# A minibinder for a DUF4375 domain-containing protein

The target is a DUF4375 domain-containing protein from a *Paenibacillus* species.

Target sequence: MELTLNKRKHLLLDYINMNLPSEARAIFEQHVQNDQAAIQVYWQWKGLTLEAYMLMINGIHPVSDAGYSLGKRWDSFVRYATKEKQEMREAYRISYEEKEHWPEEDRFLTEYCEHFIEEAHRHFLESEAEGA

Starting binder: MSLNEIFQEIFELVERGELDKAAELLKEAAKLNPEFPDFFVPAPGKLANALSEVAENGDIEEVFEALFEFLDEAVRAAVRRIRQ

Modelled complex:
């Protein structure tokens, strides 16, 4: 079976649709359709999560220079992914609350890394506030 | 260079059609993070080969397939390592 770029973009949107409650799916369909931006969000999200994992297995503390750097890029990613819109923040919140319906490996790694990412993000935010 | 920053540059190079540069950057990423690439070998090699083949044949859609497969394989490999 031959796959095309349109099929791959469609498969990515099918991933979102299959693994999200209908409320979140409706919001995403309204703001993010067959859009190259959705592919970038997926790529960034998994890339940042894999980086968090690598920092963890190397014993790097989230309150560190590497944790600051990860936290800064996570903050930028969240702004990009949500388009700074409350509806989009709500859609991602609903998705995260329903992550037991995600592909098992995605859910597992996300849960494994979530506290590290939260702490790294907080480190970035606190460092910026102190510098002000 | 962090792993995510390398992955973002690879994605941007692919979007610009600079596939040989993307393949070289992927090989460099493997050197910078040897433990990580080792546990999902052959994924980096397969992606680099696919990027080189597309540069010769011009089918960018196969590149995006390889990118998604690489990322999904990396997640599965990380999960397997945690569970060992």
């Amino acid at each position: 079976m031959e796959l095309t770029l349109n099929k791959r973009k469609h498969l990515l949107l099918d991933y979102i649709n299959m693994n999200l409650p209908s409320e979140a799916r409706a919001i995403f369909e309204q703001h993010v359709q067959n859009d190259q931006a959705a592919i970038q969000v997926y790529w960034q999200w998994k890339g940042l999560t894999l980086e968090a994992y690598m920092l963890m297995i190397n014993g790097i503390h989230p309150v560190s220079d590497a944790g600051y750097s990860l936290g800064k890029r996570w903050d930028s990613f969240v702004r990009y992914a949500t388009k700074e819109k409350q509806e989009m923040r709500e859609a991602y919140r609903i998705s995260y609350e329903e992550k037991e319906h995600w592909p098992e490996e995605d859910r597992f790694l996300t849960e494994y890394c979530e506290h590290f990412i939260e702490e790294a993000h907080r480190h970035f935010l606190e460092s910026e506030a102190e510098g002000a | 260079m962090s792993l995510n920053e390398i992955f973002q540059e690879i994605f941007e190079l692919v979007e610009r059609g600079e596939l040989d540069k993307a393949a070289e950057l992927l090989k460099e990423a493997a050197k910078l993070n040897p433990e990580f690439p080792d546990f999902f070998v052959p994924a980096p090699g397969k992606l680099a080969n696919a990027l080189s083949e597309v540069a010769e044949n011009g089918d960018i859609e196969e590149v995006f397939e390889a990118l998604f497969e690489f990322l999904d394989e990396a997640v599965r490999a990380a999960v397997r390592r945690i569970r060992q």

All structures and effects on binding described here are a prediction model's estimates, not measurements.

## Leu67Tyr + Leu71Met

In the starting binder, the first reference, Leu67 and Leu71 of helix 4 lie against target Trp43, and Leu71 also meets target Lys46. The pair of edits is predicted to be severely damaging, with no reliable binding mode. A bulky phenol and a flexible thioether may fit around the tryptophan less well than two leucines.

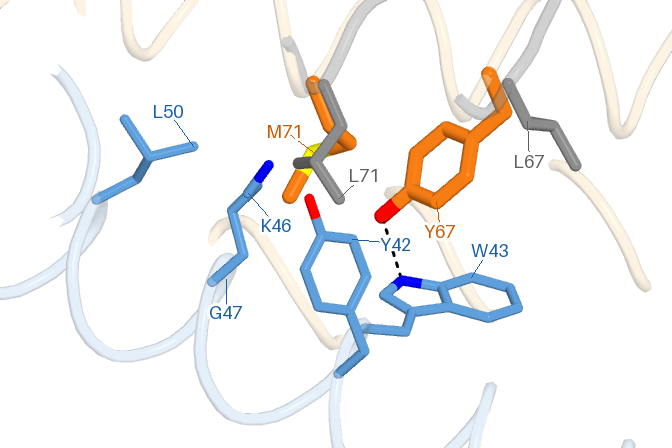
Leu67Tyr and Leu71Met near Tyr42, Trp43 and Lys46, with old side chains gray, new ones orange and target residues blue. Each close-up shows one of several predicted models, with close polar atoms joined by dashes; the text follows the consensus of the predictions, so the two can differ.

## Arg81Tyr + Ile82Trp

On helix 4, Arg81 grazes target Tyr53 and Ile57, while Ile82 sits against target Tyr53, Phe108 and Tyr112. This variant is far inferior by the score and cannot be placed with confidence. Tryptophan may overfill the aromatic site, although either edit could be responsible.

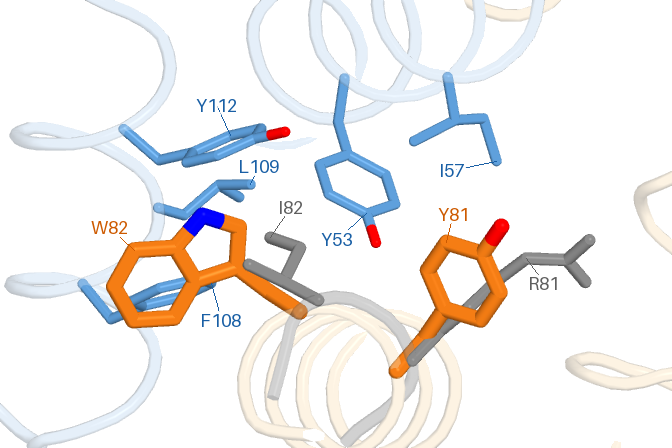
Arg81Tyr and Ile82Trp beside target Tyr53, Phe108 and Tyr112.

## Glu15Pro + Val75Leu

Glu15 of binder helix 1 only brushes target Gln36; Val75 of helix 4 nestles among target Lys46, Leu50, Glu105 and Leu109. The model predicts heavy damage and finds no convincing pose. Proline could disrupt its helix, and leucine could crowd the valine's site.

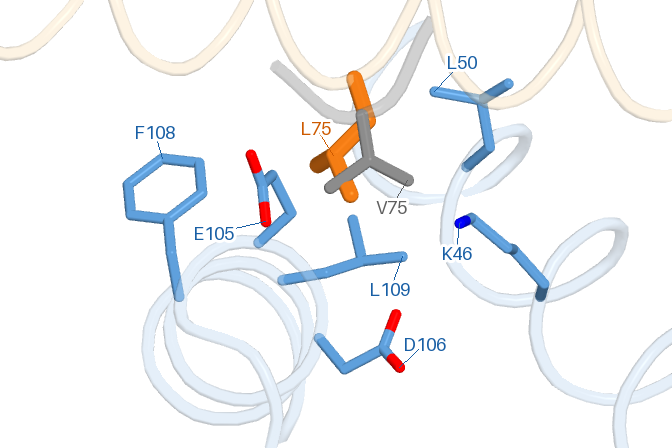
Val75Leu among target Lys46, Leu50, Glu105 and Leu109.

## Ser2Asp + Gln8Tyr + Glu61Gln

Binder Ser2 hydrogen-bonds to target Glu51 and Arg73, and Gln8 skims target Gln40, Trp43 and Gln44. Binder Glu61 touches target Thr4 and Leu5, bonding to the latter's backbone. By the score the variant is much inferior, and its placement is uncertain. Repulsion between the new aspartate and Glu51 is one possible cause.

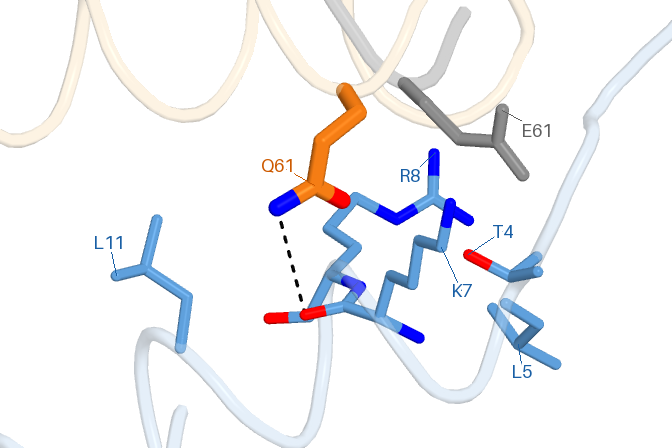
Glu61Gln near target Thr4, Leu5 and Arg8.

## Glu35Tyr + Arg76Leu

Glu35, in a binder loop, makes glancing contact with target Ile57 and Asn58; Arg76 of helix 4 rests on target Glu105. Together the edits are predicted to be very damaging, leaving no dependable pose. Losing a positive charge beside Glu105 may contribute.

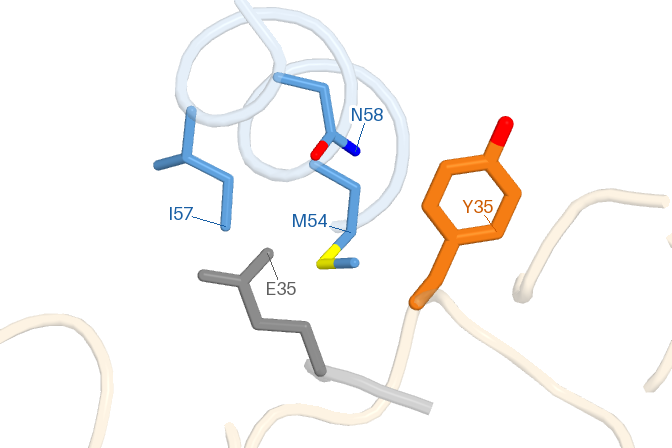
Glu35Tyr, overlaid on the reference pose, near target Met54, Ile57 and Asn58.

## Asn4Glu + Arg81His

Asn4 of binder helix 1 lies on target Gly47, Leu48 and Glu51, with a backbone hydrogen bond to Glu51 and another hydrogen bond to target Arg73. Binder Arg81 has only its faint contacts with Tyr53 and Ile57. The variant is superior by the score and becomes the reference.

Glu4 keeps the packing and backbone bond and forms a salt bridge with Arg73, despite the nearby like charge of Glu51. His81 hydrogen-bonds to Tyr53. Either new interaction could account for the gain.

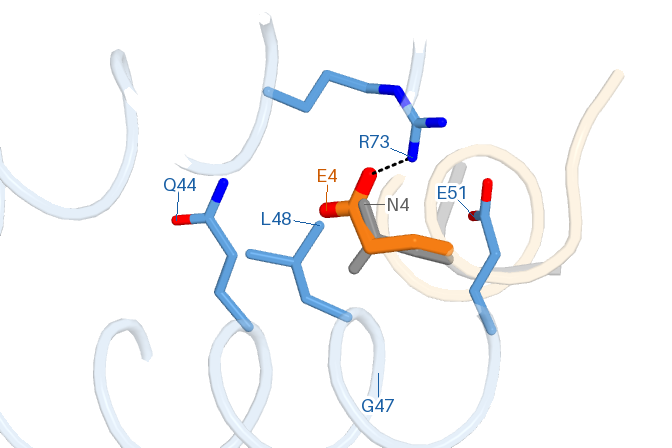
Asn4Glu among target Gly47, Leu48, Glu51 and Arg73.

## Glu4Gln + Pro37Gly + Glu61Ser

Binder Glu4 pairs with target Arg73, loop residue Pro37 touches target Met54, and Glu61 touches target Leu5. These edits are predicted to be tolerated, with little net change, and the reference stays.

Gln4 trades the salt bridge for a hydrogen bond and removes the like charge beside Glu51. Ser61 meets target Thr4, but Gly37 has no lasting contact, and binder Phe39 leaves target Tyr53. Gains and losses may cancel.

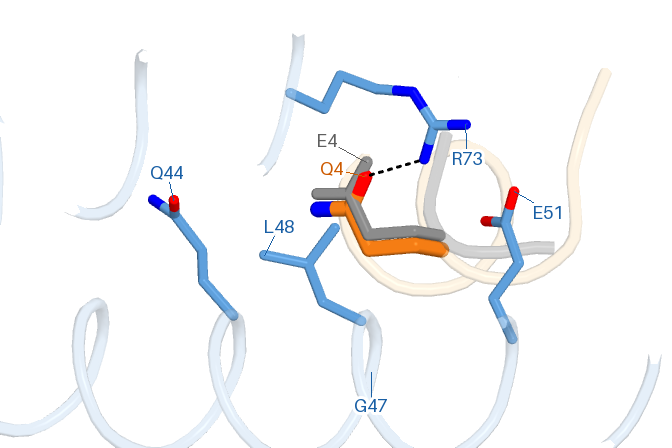
Glu4Gln beside target Leu48, Glu51 and Arg73.

## Ser2Arg

Ser2, just before binder helix 1, hydrogen-bonds to both Glu51 and Arg73 of the target. This single edit is predicted to be strongly damaging.

Arg2 loses both bonds and lies against the like-charged Arg73. The backbone hydrogen bonds from binder Glu4 to Glu51 and from binder Phe7 to target Trp43 also disappear. Bulk and repulsion probably unseat the start of the helix.

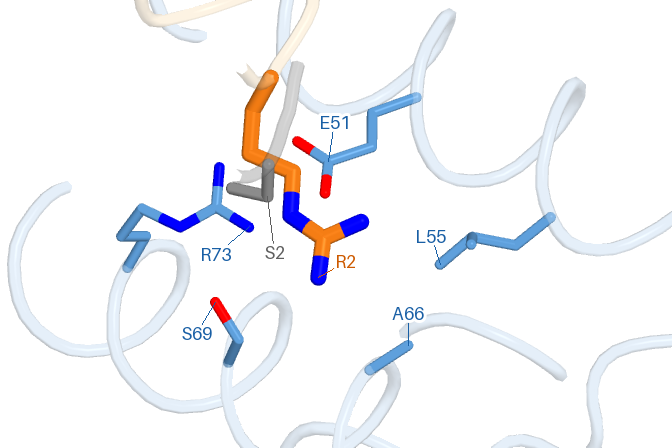
Ser2Arg near target Glu51, Ser69 and Arg73.

## Glu4Asp + Gln8Asn + Glu69Tyr

In the reference, Glu4 covers target Gly47 and Leu48, Gln8 hydrogen-bonds to target Gln40, and Glu69 just reaches target Arg8. The variant proves far inferior by the score.

Asp4 keeps the Arg73 salt bridge but loses Gly47, Leu48 and the backbone bond to Glu51. Asn8 gives up Gln40, Tyr69 finds no steady partner, and binder Ser2 releases Glu51. Shortness alone is an unlikely explanation at position 4, where asparagine fitted; a negative charge held close to the backbone and to Glu51 may matter more.

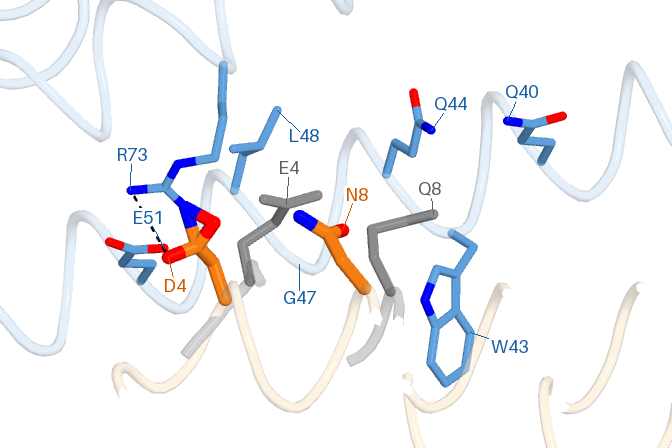
Glu4Asp and Gln8Asn near target Gln40, Gly47, Glu51 and Arg73.

## Phe70Val

Phe70 of binder helix 4 has no persistent contact with the target. Replacing it is predicted to be severely damaging, and no trustworthy pose remains. Interface contacts do not explain this; the ring may support the binder's own fold.

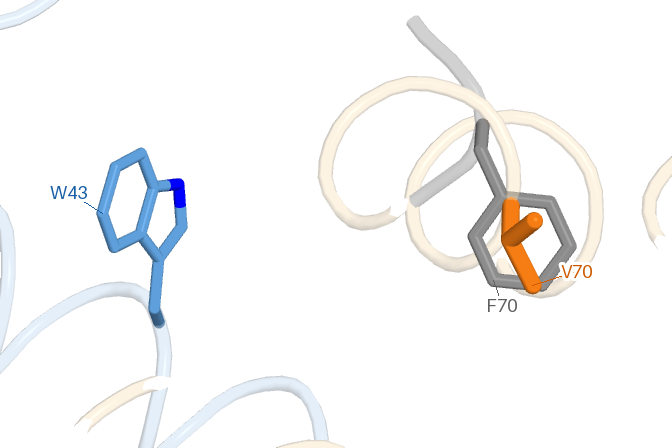
Phe70Val near target Trp43.

## Glu4Arg + Phe7Met + Phe39Leu

Binder Glu4 pairs with target Arg73, Phe7 lies on target Trp43 and Gly47, and loop residue Phe39 meets target Tyr53. The score places this variant far below the reference, without a settled binding mode. It removes two aromatic rings and puts a positive charge near Arg73, and any of these changes could be costly.

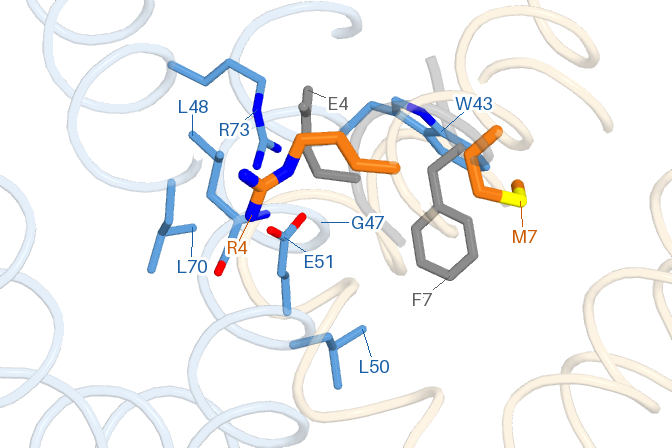
Glu4Arg and Phe7Met, overlaid on the reference pose, near target Trp43, Glu51 and Arg73.

## Ala66Gln + Leu67Val

On binder helix 4, Ala66 makes no regular target contact, while Leu67 leans on target Trp43. A large loss is predicted, and the pose is unresolved. Valine is shorter and less suited to helices than leucine. Since the tyrosine variant also fared badly, position 67 may need a close fit, though neither edit was tested alone.

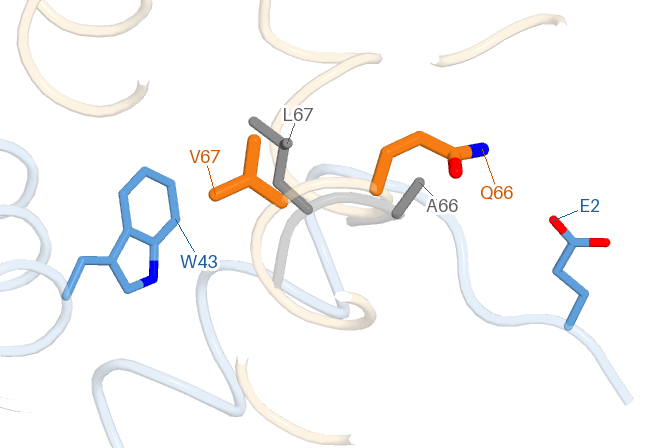
Ala66Gln and Leu67Val with target Glu2 and Trp43.

## Glu35Arg + Phe36Gln + Glu65Asp

Binder loop residues Glu35 and Phe36 touch target Asn58 and, faintly, Met54, respectively; Glu65 of helix 4 brushes target Glu2 and Leu3. The result is inferior by the score.

None of the new side chains holds a contact, and binder Pro37 comes off Met54. The loop may have loosened against the target.

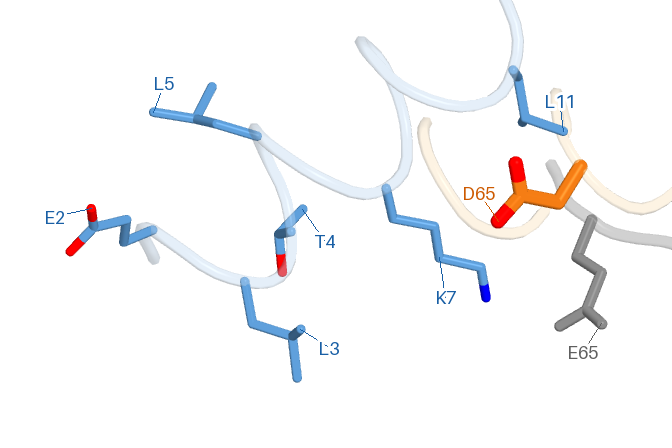
Glu65Asp near target Glu2, Leu3 and Thr4.

## Val79Lys

Val79 of binder helix 4 sits against target Glu105 and Phe108. Lysine is predicted to be tolerated, with essentially no change, so the reference is kept.

Lys79 still touches Phe108 and forms a salt bridge with target Glu104. However, the pose shifts: binder Asp72 loses its hydrogen bond to target Tyr42 and approaches the like-charged Glu105. These costs may offset the new bridge.

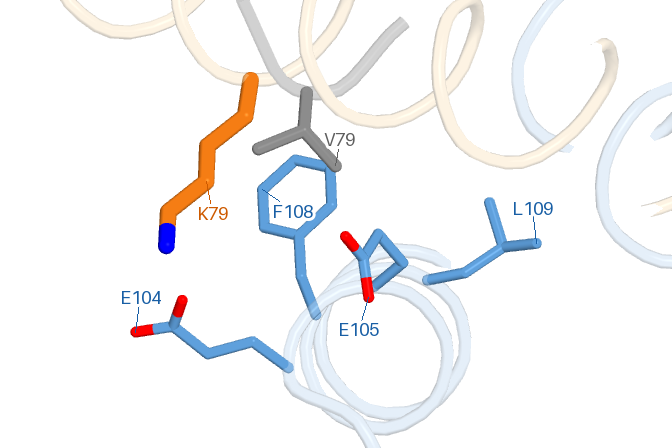
Val79Lys beside target Glu104, Glu105 and Phe108.

## Glu4Arg + Glu69Gln

Binder Glu4 sits between target Glu51 and Arg73, whereas Glu69 hardly reaches target Arg8. The pair is predicted to be highly damaging and yields no credible pose. Both variants carrying Arg4 fare this way, which suggests, without isolating the cause, that bulk or repulsion from Arg73 outweighs attraction to Glu51.

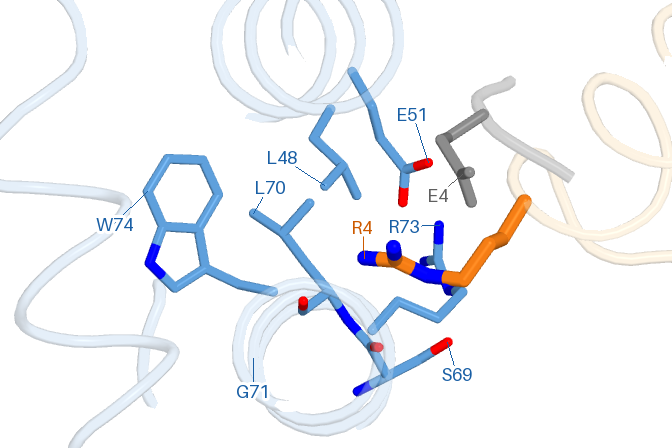
Glu4Arg, overlaid on the reference pose, near target Leu48, Glu51 and Arg73.

## Ala74Leu

Ala74 of binder helix 4 touches target Leu50. The edit is predicted to be advantageous and is carried into a new reference.

Leu74 stays on Leu50, while binder Phe40 gains contact with target Tyr53 and binder Phe70 with target Trp43. Binder Gln8 loses its bond to target Gln40, and Asp72 its bonds to target Tyr42 and Lys46. Fuller hydrophobic packing apparently outweighs these polar losses.

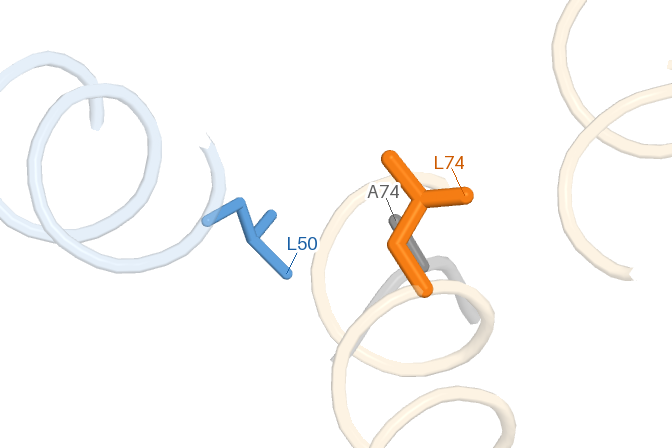
Ala74Leu against target Leu50.

## Phe11Lys + Phe40Ile

Phe11 of binder helix 1 covers target Ile39, Gln40 and Trp43; loop residue Phe40 meets target Tyr53. This variant is greatly inferior by the score, with no well-defined pose. Burying a lysine's charge in a largely hydrophobic patch is a plausible cause, as is losing either ring.

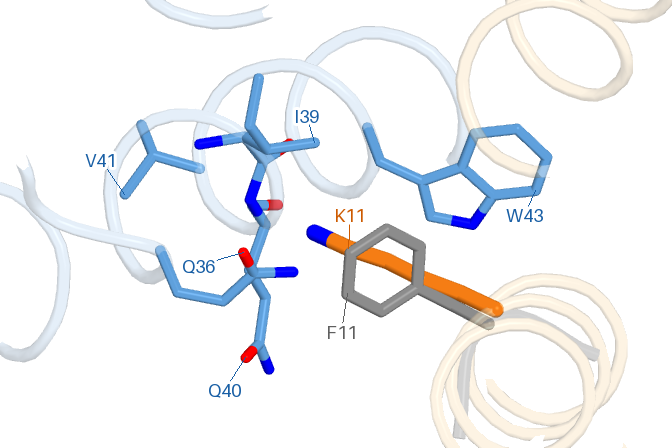
Phe11Lys, overlaid on the reference pose, near target Ile39, Gln40 and Trp43.

## Phe7Leu + Phe11Lys + Val75Thr

Binder Phe7 and Phe11 both lie on target Trp43, and Val75 contacts target Glu105 and Leu109. Severe damage is predicted, and the binder cannot be reliably positioned. Helix 1 loses both rings that meet the tryptophan, and threonine brings a hydroxyl near Leu109. The shared Phe11Lys edit is a suspect here too.

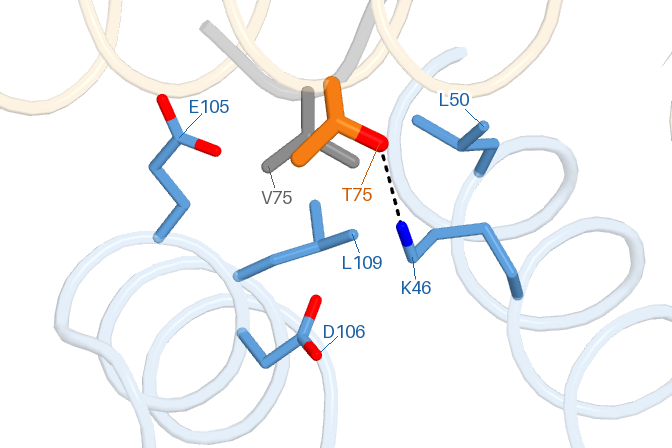
Val75Thr among target Lys46, Glu105 and Leu109.

## Glu4Gln + Val41Ala + Glu62Lys

Binder Glu4 bridges to target Arg73 beside the like-charged Glu51. Neither Val41, in a loop, nor Glu62, on helix 4, holds a target contact. The variant is superior by the score and replaces the reference.

Gln4 retains the packing and backbone bond and hydrogen-bonds to Arg73 without repelling Glu51. Ala41 and Lys62 remain out of contact, while binder Phe39 gains target Ile57 and a few other contacts lapse. Charge relief may help, but Glu4Gln brought no net gain with different companions, so the credit cannot be assigned.

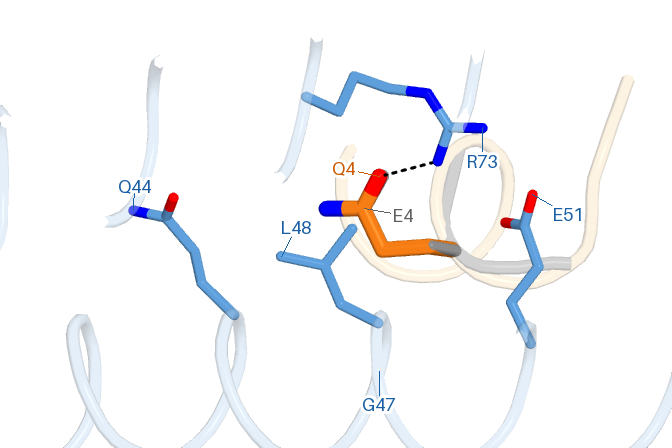
Glu4Gln among target Gly47, Leu48, Glu51 and Arg73.

## What the target wants from a binder

The best design carries Asn4Gln + Val41Ala + Glu62Lys + Ala74Leu + Arg81His. It is far superior to the start by the score, and its predicted interface is confident.

Final binder: MSLQEIFQEIFELVERGELDKAAELLKEAAKLNPEFPDFFAPAPGKLANALSEVAENGDIEKVFEALFEFLDELVRAAVRHIRQ

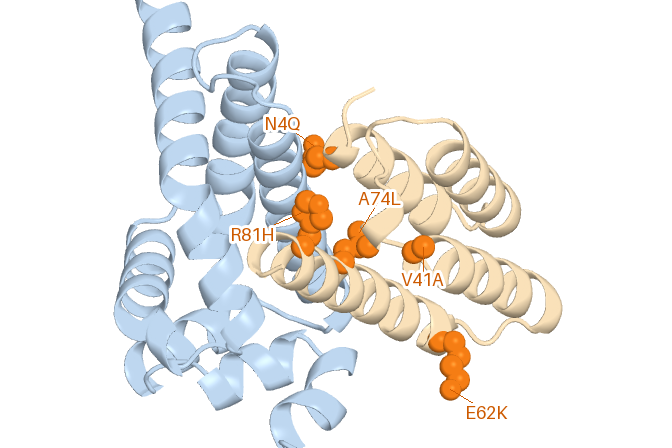
The final complex, with the target pale blue, the binder pale orange and side chains that differ from the start as orange spheres.

The predictions favor a closely fitted hydrophobic center. Binder Phe7, Phe11, Leu67, Phe70 and Leu71 surround target Trp43, with Phe64 and Phe68 on neighboring Ile39. Binder Leu74, the only gain traced to a single edit, covers target Leu50. Binder Val75, Ala78, Val79 and Ile82 extend the contact across target Tyr53, Phe108, Leu109 and Tyr112, and loop residues Pro37 and Phe39 reach target Met54 and Ile57.

At the edges, the predictions favor polar partners: a small hydrogen-bonding serine at binder position 2, glutamine or glutamate at 4 beside target Glu51 and Arg73, and histidine at 81 for target Tyr53. Binder Glu5 and Arg83 form salt bridges with target Arg73 and Glu104, and position 79 accepts lysine without gain.

They disfavor arginine at binder position 2 and shrinking Phe70 to valine. On the weaker evidence of combined edits, they also argue against arginine or aspartate at 4, lysine at 11, removing the other interface phenylalanines tested, and changing the size or polarity of residues 67, 71, 75 and 82.